Q: What is the target, and where does the antibody sit?

A: It is a nonstructural protein from Microvirus sp., possibly just one domain. The site consists mostly of strands and loops. The structures are computed, and each change in binding comes from a model's assessment of the interface, not from measurement.

Q: Here is the target: MIYNVYVVYDKVAEEAGPPFTAVNDAVAQRMFAQMNIPLSLRSEYDLVRVAFYDSKDMLLSPDSPYCLTQKGKEDSDE

And the starting antibody Fv: VH: EVQLVESGGGLVQPGGSLRLSCAASGFTFSHKSMSWVRQAPGKGLEWVSVILPDGDIYYADSVKGRFTISRHNSKNTLYLQMNSLRAEDTAVYYCARGDSSIDVWGQGTTVTVSS VL: DIVMTQSPSFLSASVGDRVTITCRASQGITKFLAWYQQKPGKAPKLLIYAASKLQSGVPSRFSGSGSGTEFTLTISSLQPEDFATYYCQQSYSGGGITFGQGTKLEIK

Predicted complex (target, then binder):
Amino acid sequence: MIYNVYVVYDKVAEEAGPPFTAVNDAVAQRMFAQMNIPLSLRSEYDLVRVAFYDSKDMLLSPDSPYCLTQKGKEDSDE
Amino acid sequence: EVQLVESGGGLVQPGGSLRLSCAASGFTFSHKSMSWVRQAPGKGLEWVSVILPDGDIYYADSVKGRFTISRHNSKNTLYLQMNSLRAEDTAVYYCARGDSSIDVWGQGTTVTVSS
Amino acid sequence: DIVMTQSPSFLSASVGDRVTITCRASQGITKFLAWYQQKPGKAPKLLIYAASKLQSGVPSRFSGSGSGTEFTLTISSLQPEDFATYYCQQSYSGGGITFGQGTKLEIK
Repeated sequence: MIYNVYVVYDKVAEEAGPPFTAVNDAVAQRMFAQMNIPLSLRSEYDLVRVAFYDSKDMLLSPDSPYCLTQKGKEDSDE
Repeated sequence: EVQLVESGGGLVQPGGSLRLSCAASGFTFSHKSMSWVRQAPGKGLEWVSVILPDGDIYYADSVKGRFTISRHNSKNTLYLQMNSLRAEDTAVYYCARGDSSIDVWGQGTTVTVSS
Repeated sequence: DIVMTQSPSFLSASVGDRVTITCRASQGITKFLAWYQQKPGKAPKLLIYAASKLQSGVPSRFSGSGSGTEFTLTISSLQPEDFATYYCQQSYSGGGITFGQGTKLEIK
């Protein structure tokens, strides 16, 4: 099974917080939306995918950081 | 050596279909995001689609509903099924590794949509 | 839709010159920007990712800078092999990956 690895990047501090996992981008975006970040400060943070984790072989595969701060995956419903 | 080799390009009439293939080697294919990027003659680069290791898929608006990206991990092969082709789909199609930045490119395969 | 605009569209320079190419985004994209080099008849090649990170195997005369809406690619000492078209690319959103229109660099 693939678990995706994400960070929340603080644009003001120029540093990411600790990584967390989700099964896909939609779940990660829901988790990001539910975080205790004041609504007025939300624009200072980016949700970023940084790796894929394959639980079958226990291998972490890095990927270029991919920003998911926009809403939903409307194009992936197909 | 990391390689991506496209095939399946050709001449097709408007409204027709083609299926592009990309053979990947030299890396663990199932662990990488894979993209298609195209370039019309004399024009710039245009991203087409990406498929992630988790199976999630994204499309450019210009191809949504007409193109289908897929992968066969045990065959190390990426596919692009292109339906309802239009003249503006005429381009060189590149197989590409990555989703935010593309670190490996194939040589490209040419698709020409013409009467 | 994030529009990427490069300037200049065309540039002529001599071997040894310092060359700067600019890319502007229609909205803030943090540092989610890449630069590519494409020679005629060839596939593009990644030079810079994350606005300023040099891709492995790329000569150190290439550098990138910027964040937000304005980005630059710099070639500190132009070589004959740097004749190419250069593209910037944003990746701020998975559904909105777009490229600039390109900058054609010619060597005098």

With each chain numbered sequentially, what do heavy H31→E and light G94→S do together?

A: They are predicted to impair binding. Heavy H31 hydrogen-bonds to target D54 and S61, and the light G94 backbone to target Y66, but the new design has no reliable placement. Glutamate may be repelled by target D54, though either substitution could be responsible. The starting design remains the parent, on which the next is built.

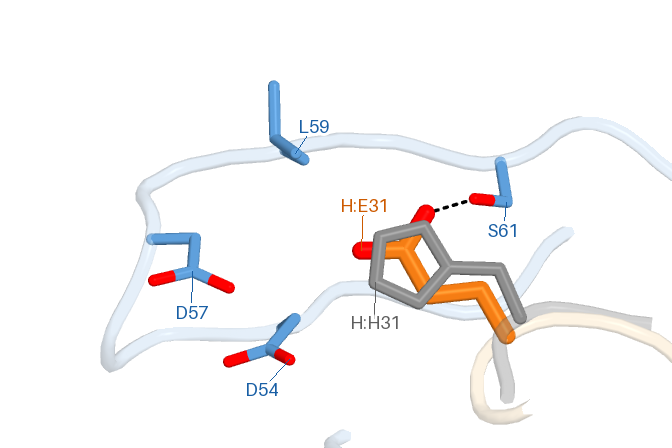
Heavy H31→E near target D54, D57, L59 and S61, with the old side chain gray, the new one orange and target residues blue. Here and below, any dashes link polar atoms that lie close in one sampled model; the text follows the consensus of the predictions, so the two can differ.

Q: What about heavy H31→I?

A: This is predicted to improve binding. Isoleucine gives up histidine's hydrogen bonds but still lies against target D54, L59 and S61, and adds F52 and Y53. Covering this partly hydrophobic strand surface seems worth more than the polar bonds. This design becomes the parent.

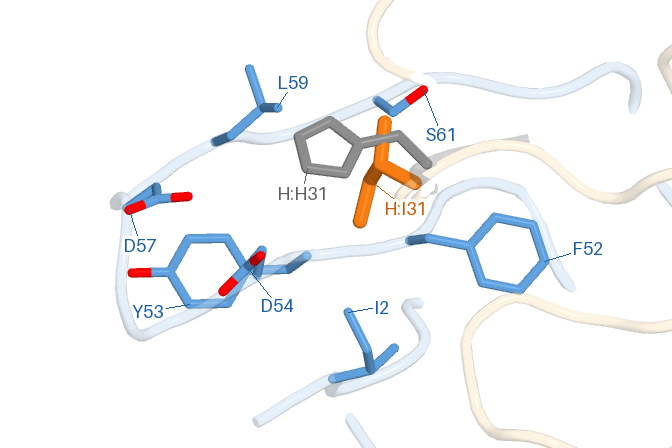
Heavy H31→I with target F52, Y53, D54, L59 and S61.

Q: Heavy S100→D with light S93→Y?

A: The pair is predicted to be deleterious. Heavy position 100 trades hydrogen bonds to the backbone of target S64 and P65 for one to Y66, and brings a negative charge near D63. Light position 93 moves from target K71 to L68 and Q70, adding a backbone bond to C67. Repulsion may outweigh those gains, and neither substitution is kept.

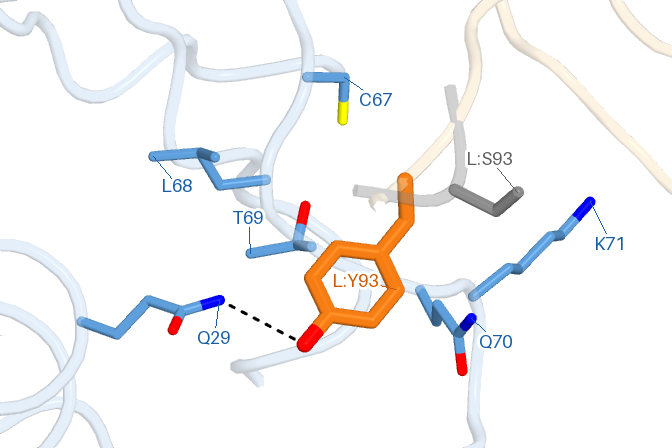
Light S93→Y with target C67, L68, Q70 and K71.

Q: And heavy I102→R with light F32→W?

A: Binding is predicted to improve. Light W32 keeps phenylalanine's contacts with target V48, P65 and C67, while its larger ring reaches Y9 and donates a hydrogen bond to D46, which light Y92 releases. Heavy position 102 makes no lasting target contact either way, so tryptophan is the likelier cause, though it is not tested alone. Both carry forward.

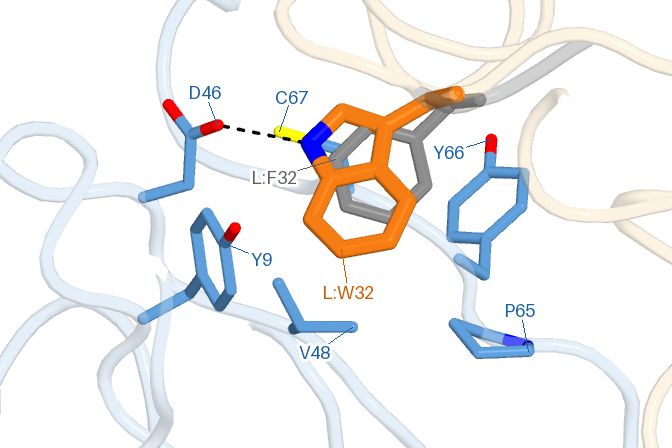
Light F32→W with target Y9, D46, V48, P65 and C67.

Q: What happens with light G94→D and G95→N?

A: They are predicted to be neutral. The glycines' backbone hydrogen bonds to target C67 and Y66 disappear, leaving the aspartate grazing the target and the asparagine without a persistent partner. Those bonds appear dispensable. The parent stays.

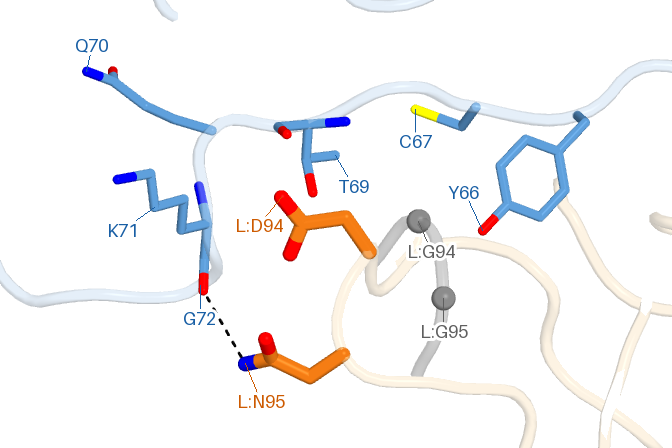
Light G94→D and G95→N near target Y66, C67, T69 and K71.

Q: Light G95→T on its own?

A: No real change in binding is predicted. The backbone bond to target Y66 gives way to faint contact with Y66 and G72, again suggesting that little depends on it. The parent keeps glycine.

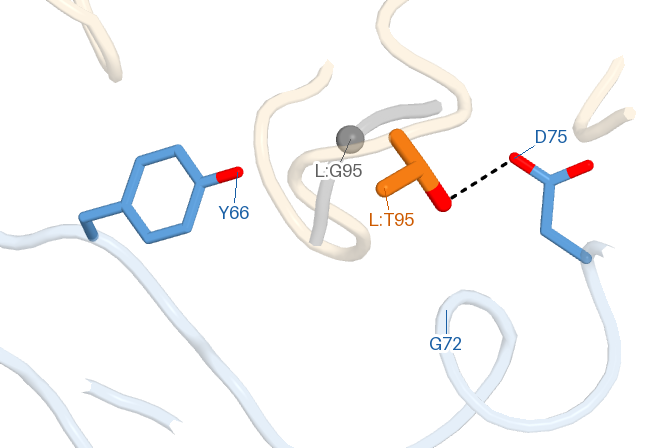
Light G95→T near target Y66 and G72.

Q: How does heavy I31→L compare?

A: It is predicted to be neutral. Leucine loses target F52, retains D54, L59 and S61, and adds a backbone bond to S61. Either aliphatic shape seems to suit this patch, and isoleucine stays.

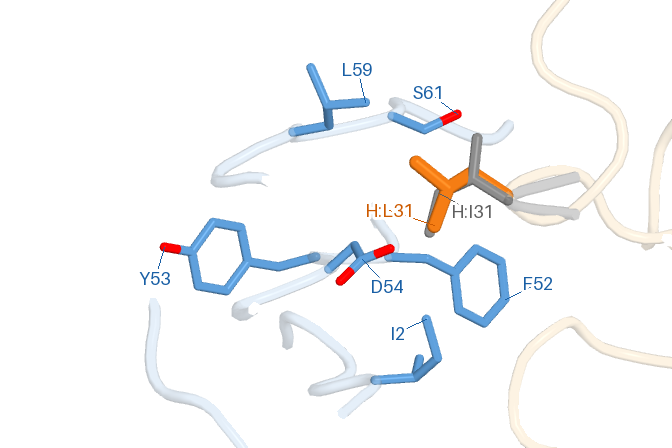
Heavy I31→L with target F52, D54, L59 and S61.

Q: Heavy S33→G with light G94→T?

A: Predicted binding hardly moves. Heavy position 33 loses its hydrogen bond to target D63, while light position 94 exchanges a backbone bond to C67 for packing against Y66. The changes may be minor or may cancel. Neither is adopted.

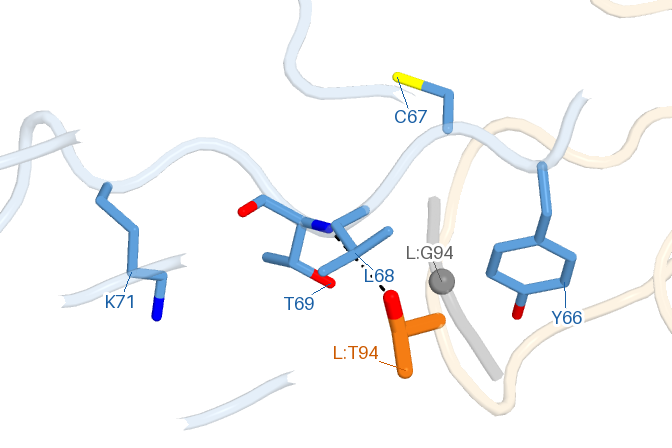
Light G94→T near target Y66 and C67.

Q: What of heavy S30→R and Y58→R?

A: Together they are predicted to be beneficial. Where serine had no regular partner, heavy R30 forms salt bridges with target D54 and D57. Heavy position 58 swaps a hydrogen bond to target D25 for bonding and packing with Y66, although its charge lies near R49. Pairing with the aspartates plausibly helps, but the effects are not separated. This is the new parent.

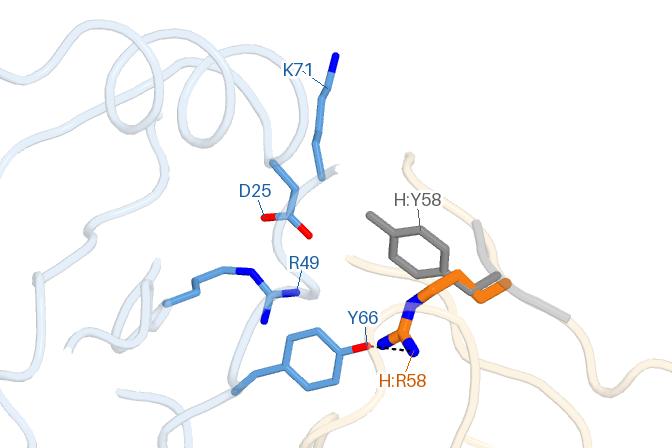
Heavy Y58→R with target D25, R49 and Y66.

Q: Heavy D54→A with heavy G98→I?

A: The combination is predicted to be neutral. Heavy position 54 trades its hydrogen bond to target N4 for contact with I2, and position 98 only brushes the target D63 loop before and after. The antibody shifts, breaking heavy D99's salt bridge to target R49 while heavy I31 gains contacts, perhaps in compensation. The parent is unchanged.

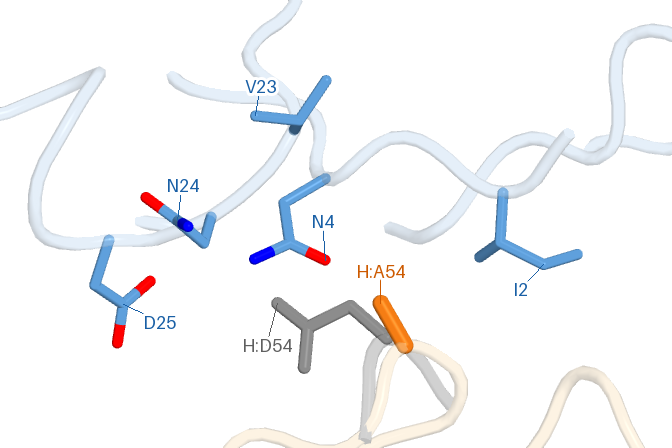
Heavy D54→A near target I2, N4 and D25.

Q: And heavy G98→I with light T30→M?

A: These are predicted to improve binding. Light M30 keeps target Y9 but loses threonine's contact with K11 and hydrogen bond to D46, and heavy I98 only skims target D63 and S64. As the antibody shifts, heavy R58 gains a salt bridge to target D25 and heavy D99 loses its own to R49. The local contacts don't explain the gain, which may come from the repositioning. Both substitutions join the parent.

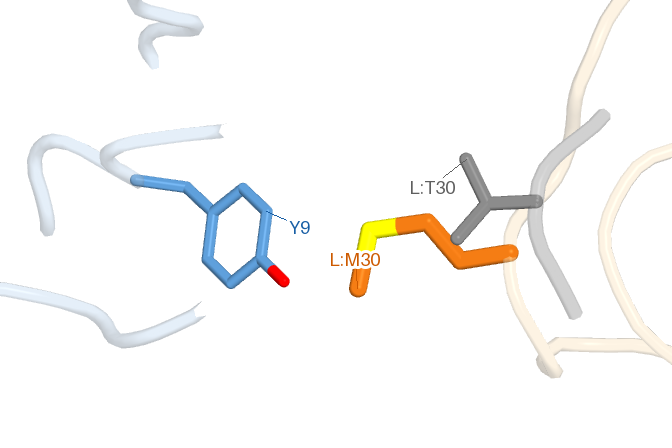
Light T30→M beside target Y9, with the old antibody laid onto the new pose.

Q: Heavy D54→A with heavy R58→Y?

A: The predicted effect is neutral. Alanine loses the hydrogen bond to target N4 but removes a negative charge near D25. Tyrosine replaces the salt bridge to target D25 with a hydrogen bond and drops the bond to Y66. Reduced repulsion might offset the losses. Neither is kept.

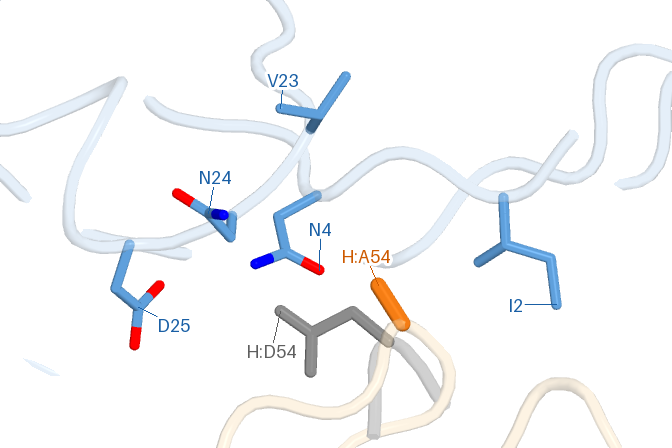
Heavy D54→A near target I2, N4, V23 and D25.

Q: What about heavy R30→K and R58→L?

A: Binding is predicted to stay much the same. Lysine preserves the salt bridges to target D54 and D57, while leucine lets go of D25 and Y66. Heavy R58's bonds therefore look nonessential. The parent retains both arginines.

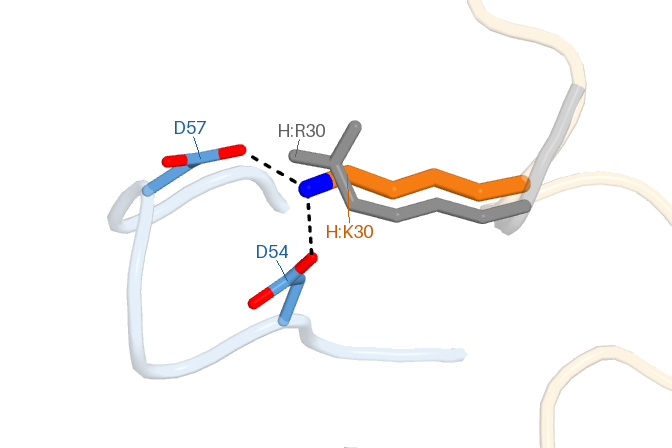
Heavy R30→K with target D54 and D57.

Q: Heavy P53→L with light Y92→E?

A: They are predicted to impair binding severely. In the parent, heavy P53 rests on target F52, and light Y92 lies against target V48, P65, Y66 and C67, with a backbone bond to C67. The new design cannot be placed with confidence. Putting a charge on that largely nonpolar surface could be costly, as could losing proline's loop constraint. Both are discarded.

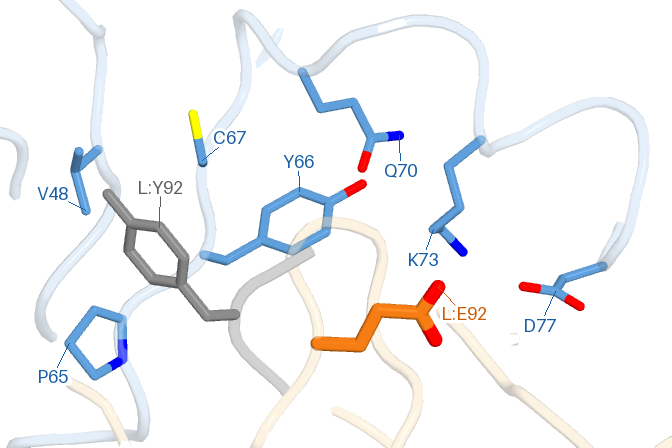
Light Y92→E with target V48, P65, Y66 and C67.

Q: Heavy D54→A with light G95→T?

A: This pairing is predicted to be neutral. Alanine again sheds both the bond to target N4 and the repulsion from D25, possibly an even trade. Light position 95 just grazes target Y66 either way. The parent stands.

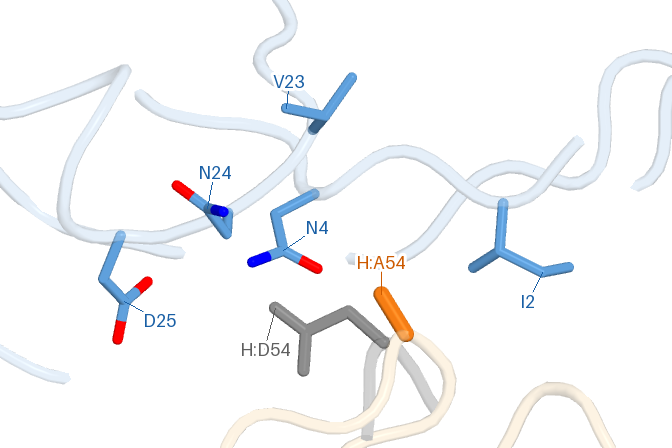
Heavy D54→A beside target I2, N4, V23 and D25.

Q: Light W32→V with light Y92→Q?

A: The prediction is strongly deleterious. Valine still touches target P65, as tryptophan does in this parent. Glutamine, however, replaces tyrosine's broad contact from target V48 to C67 with a backbone bond to Y66. Losing that aromatic cover is the likelier cause, though both rings go at once. Neither substitution carries forward.

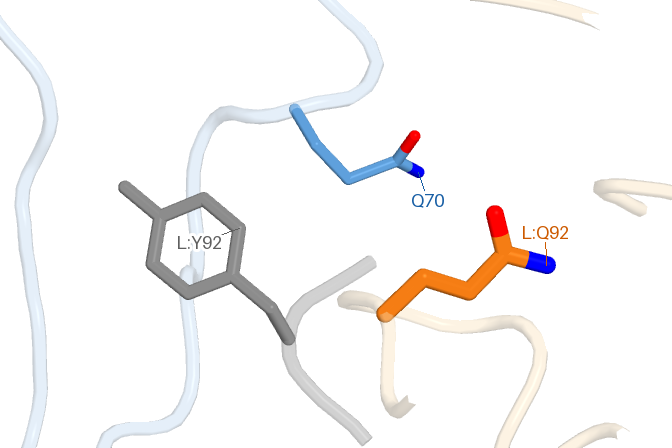
Light Y92→Q near target Q70, with the old antibody laid onto the new pose.

Q: Heavy T28→S with light G95→D?

A: Little difference in binding is predicted. The smaller serine loosens contact with target L59, while aspartate, like glycine, only skims Y66, now along with Q70. Both positions seem peripheral, and the parent stays.

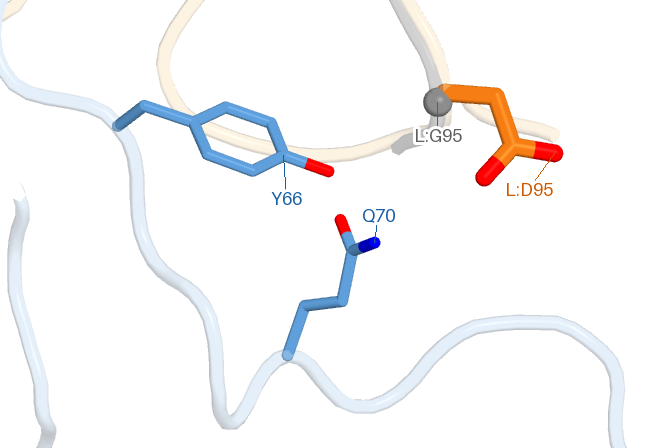
Light G95→D near target Y66 and Q70.

Q: Heavy R30→H with heavy L52→I?

A: These are predicted to be neutral. Histidine replaces the salt bridges to target D54 and D57 with a hydrogen bond to D54, and isoleucine meets target F52 as leucine does. A full positive charge seems optional here. Neither is adopted.

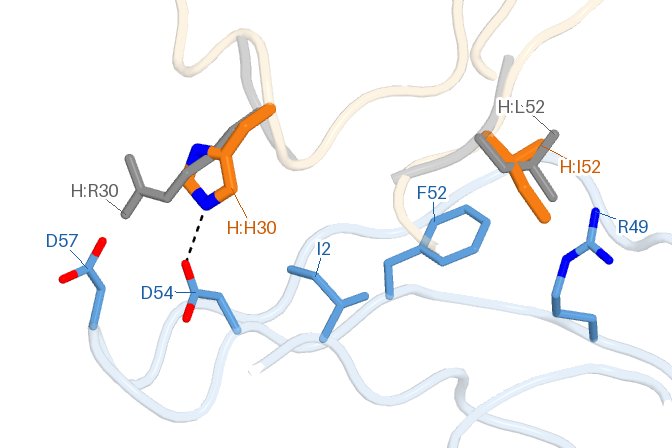
Heavy R30→H and L52→I with target F52, D54 and D57.

Q: Which design is best overall?

A: The one carrying heavy S30→R, H31→I, Y58→R, G98→I and I102→R, plus light T30→M and F32→W. It is predicted to bind far better than the start, with a confidently modelled interface.

Its sequence is: VH: EVQLVESGGGLVQPGGSLRLSCAASGFTFRIKSMSWVRQAPGKGLEWVSVILPDGDIRYADSVKGRFTISRHNSKNTLYLQMNSLRAEDTAVYYCARIDSSRDVWGQGTTVTVSS VL: DIVMTQSPSFLSASVGDRVTITCRASQGIMKWLAWYQQKPGKAPKLLIYAASKLQSGVPSRFSGSGSGTEFTLTISSLQPEDFATYYCQQSYSGGGITFGQGTKLEIK

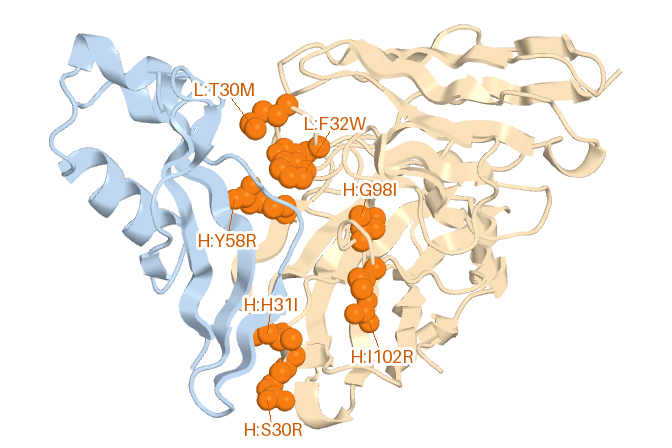
The final complex, with the target pale blue, the antibody pale orange and side chains that differ from the start as orange spheres.

Q: What does this target want from a binder?

A: The predictions favor covering two largely nonpolar patches. One, around target F52 and L59, suits isoleucine or leucine at heavy 31, with heavy L52 and P53 alongside. The other, around target V48 and P65 to C67, suits aromatics at light 92 and 32, although their separate roles remain unresolved.

Near target D54 and D57, they favor arginine, lysine or histidine at heavy 30. Heavy I98 and light M30 are favored as a pair, while heavy 54 and 58 and light 94 and 95 tolerate several side chains.

The features to avoid, all inferred from paired substitutions, are acidic residues at heavy 31 or 100, beside the target's aspartates, and above all a polar or charged replacement for light Y92.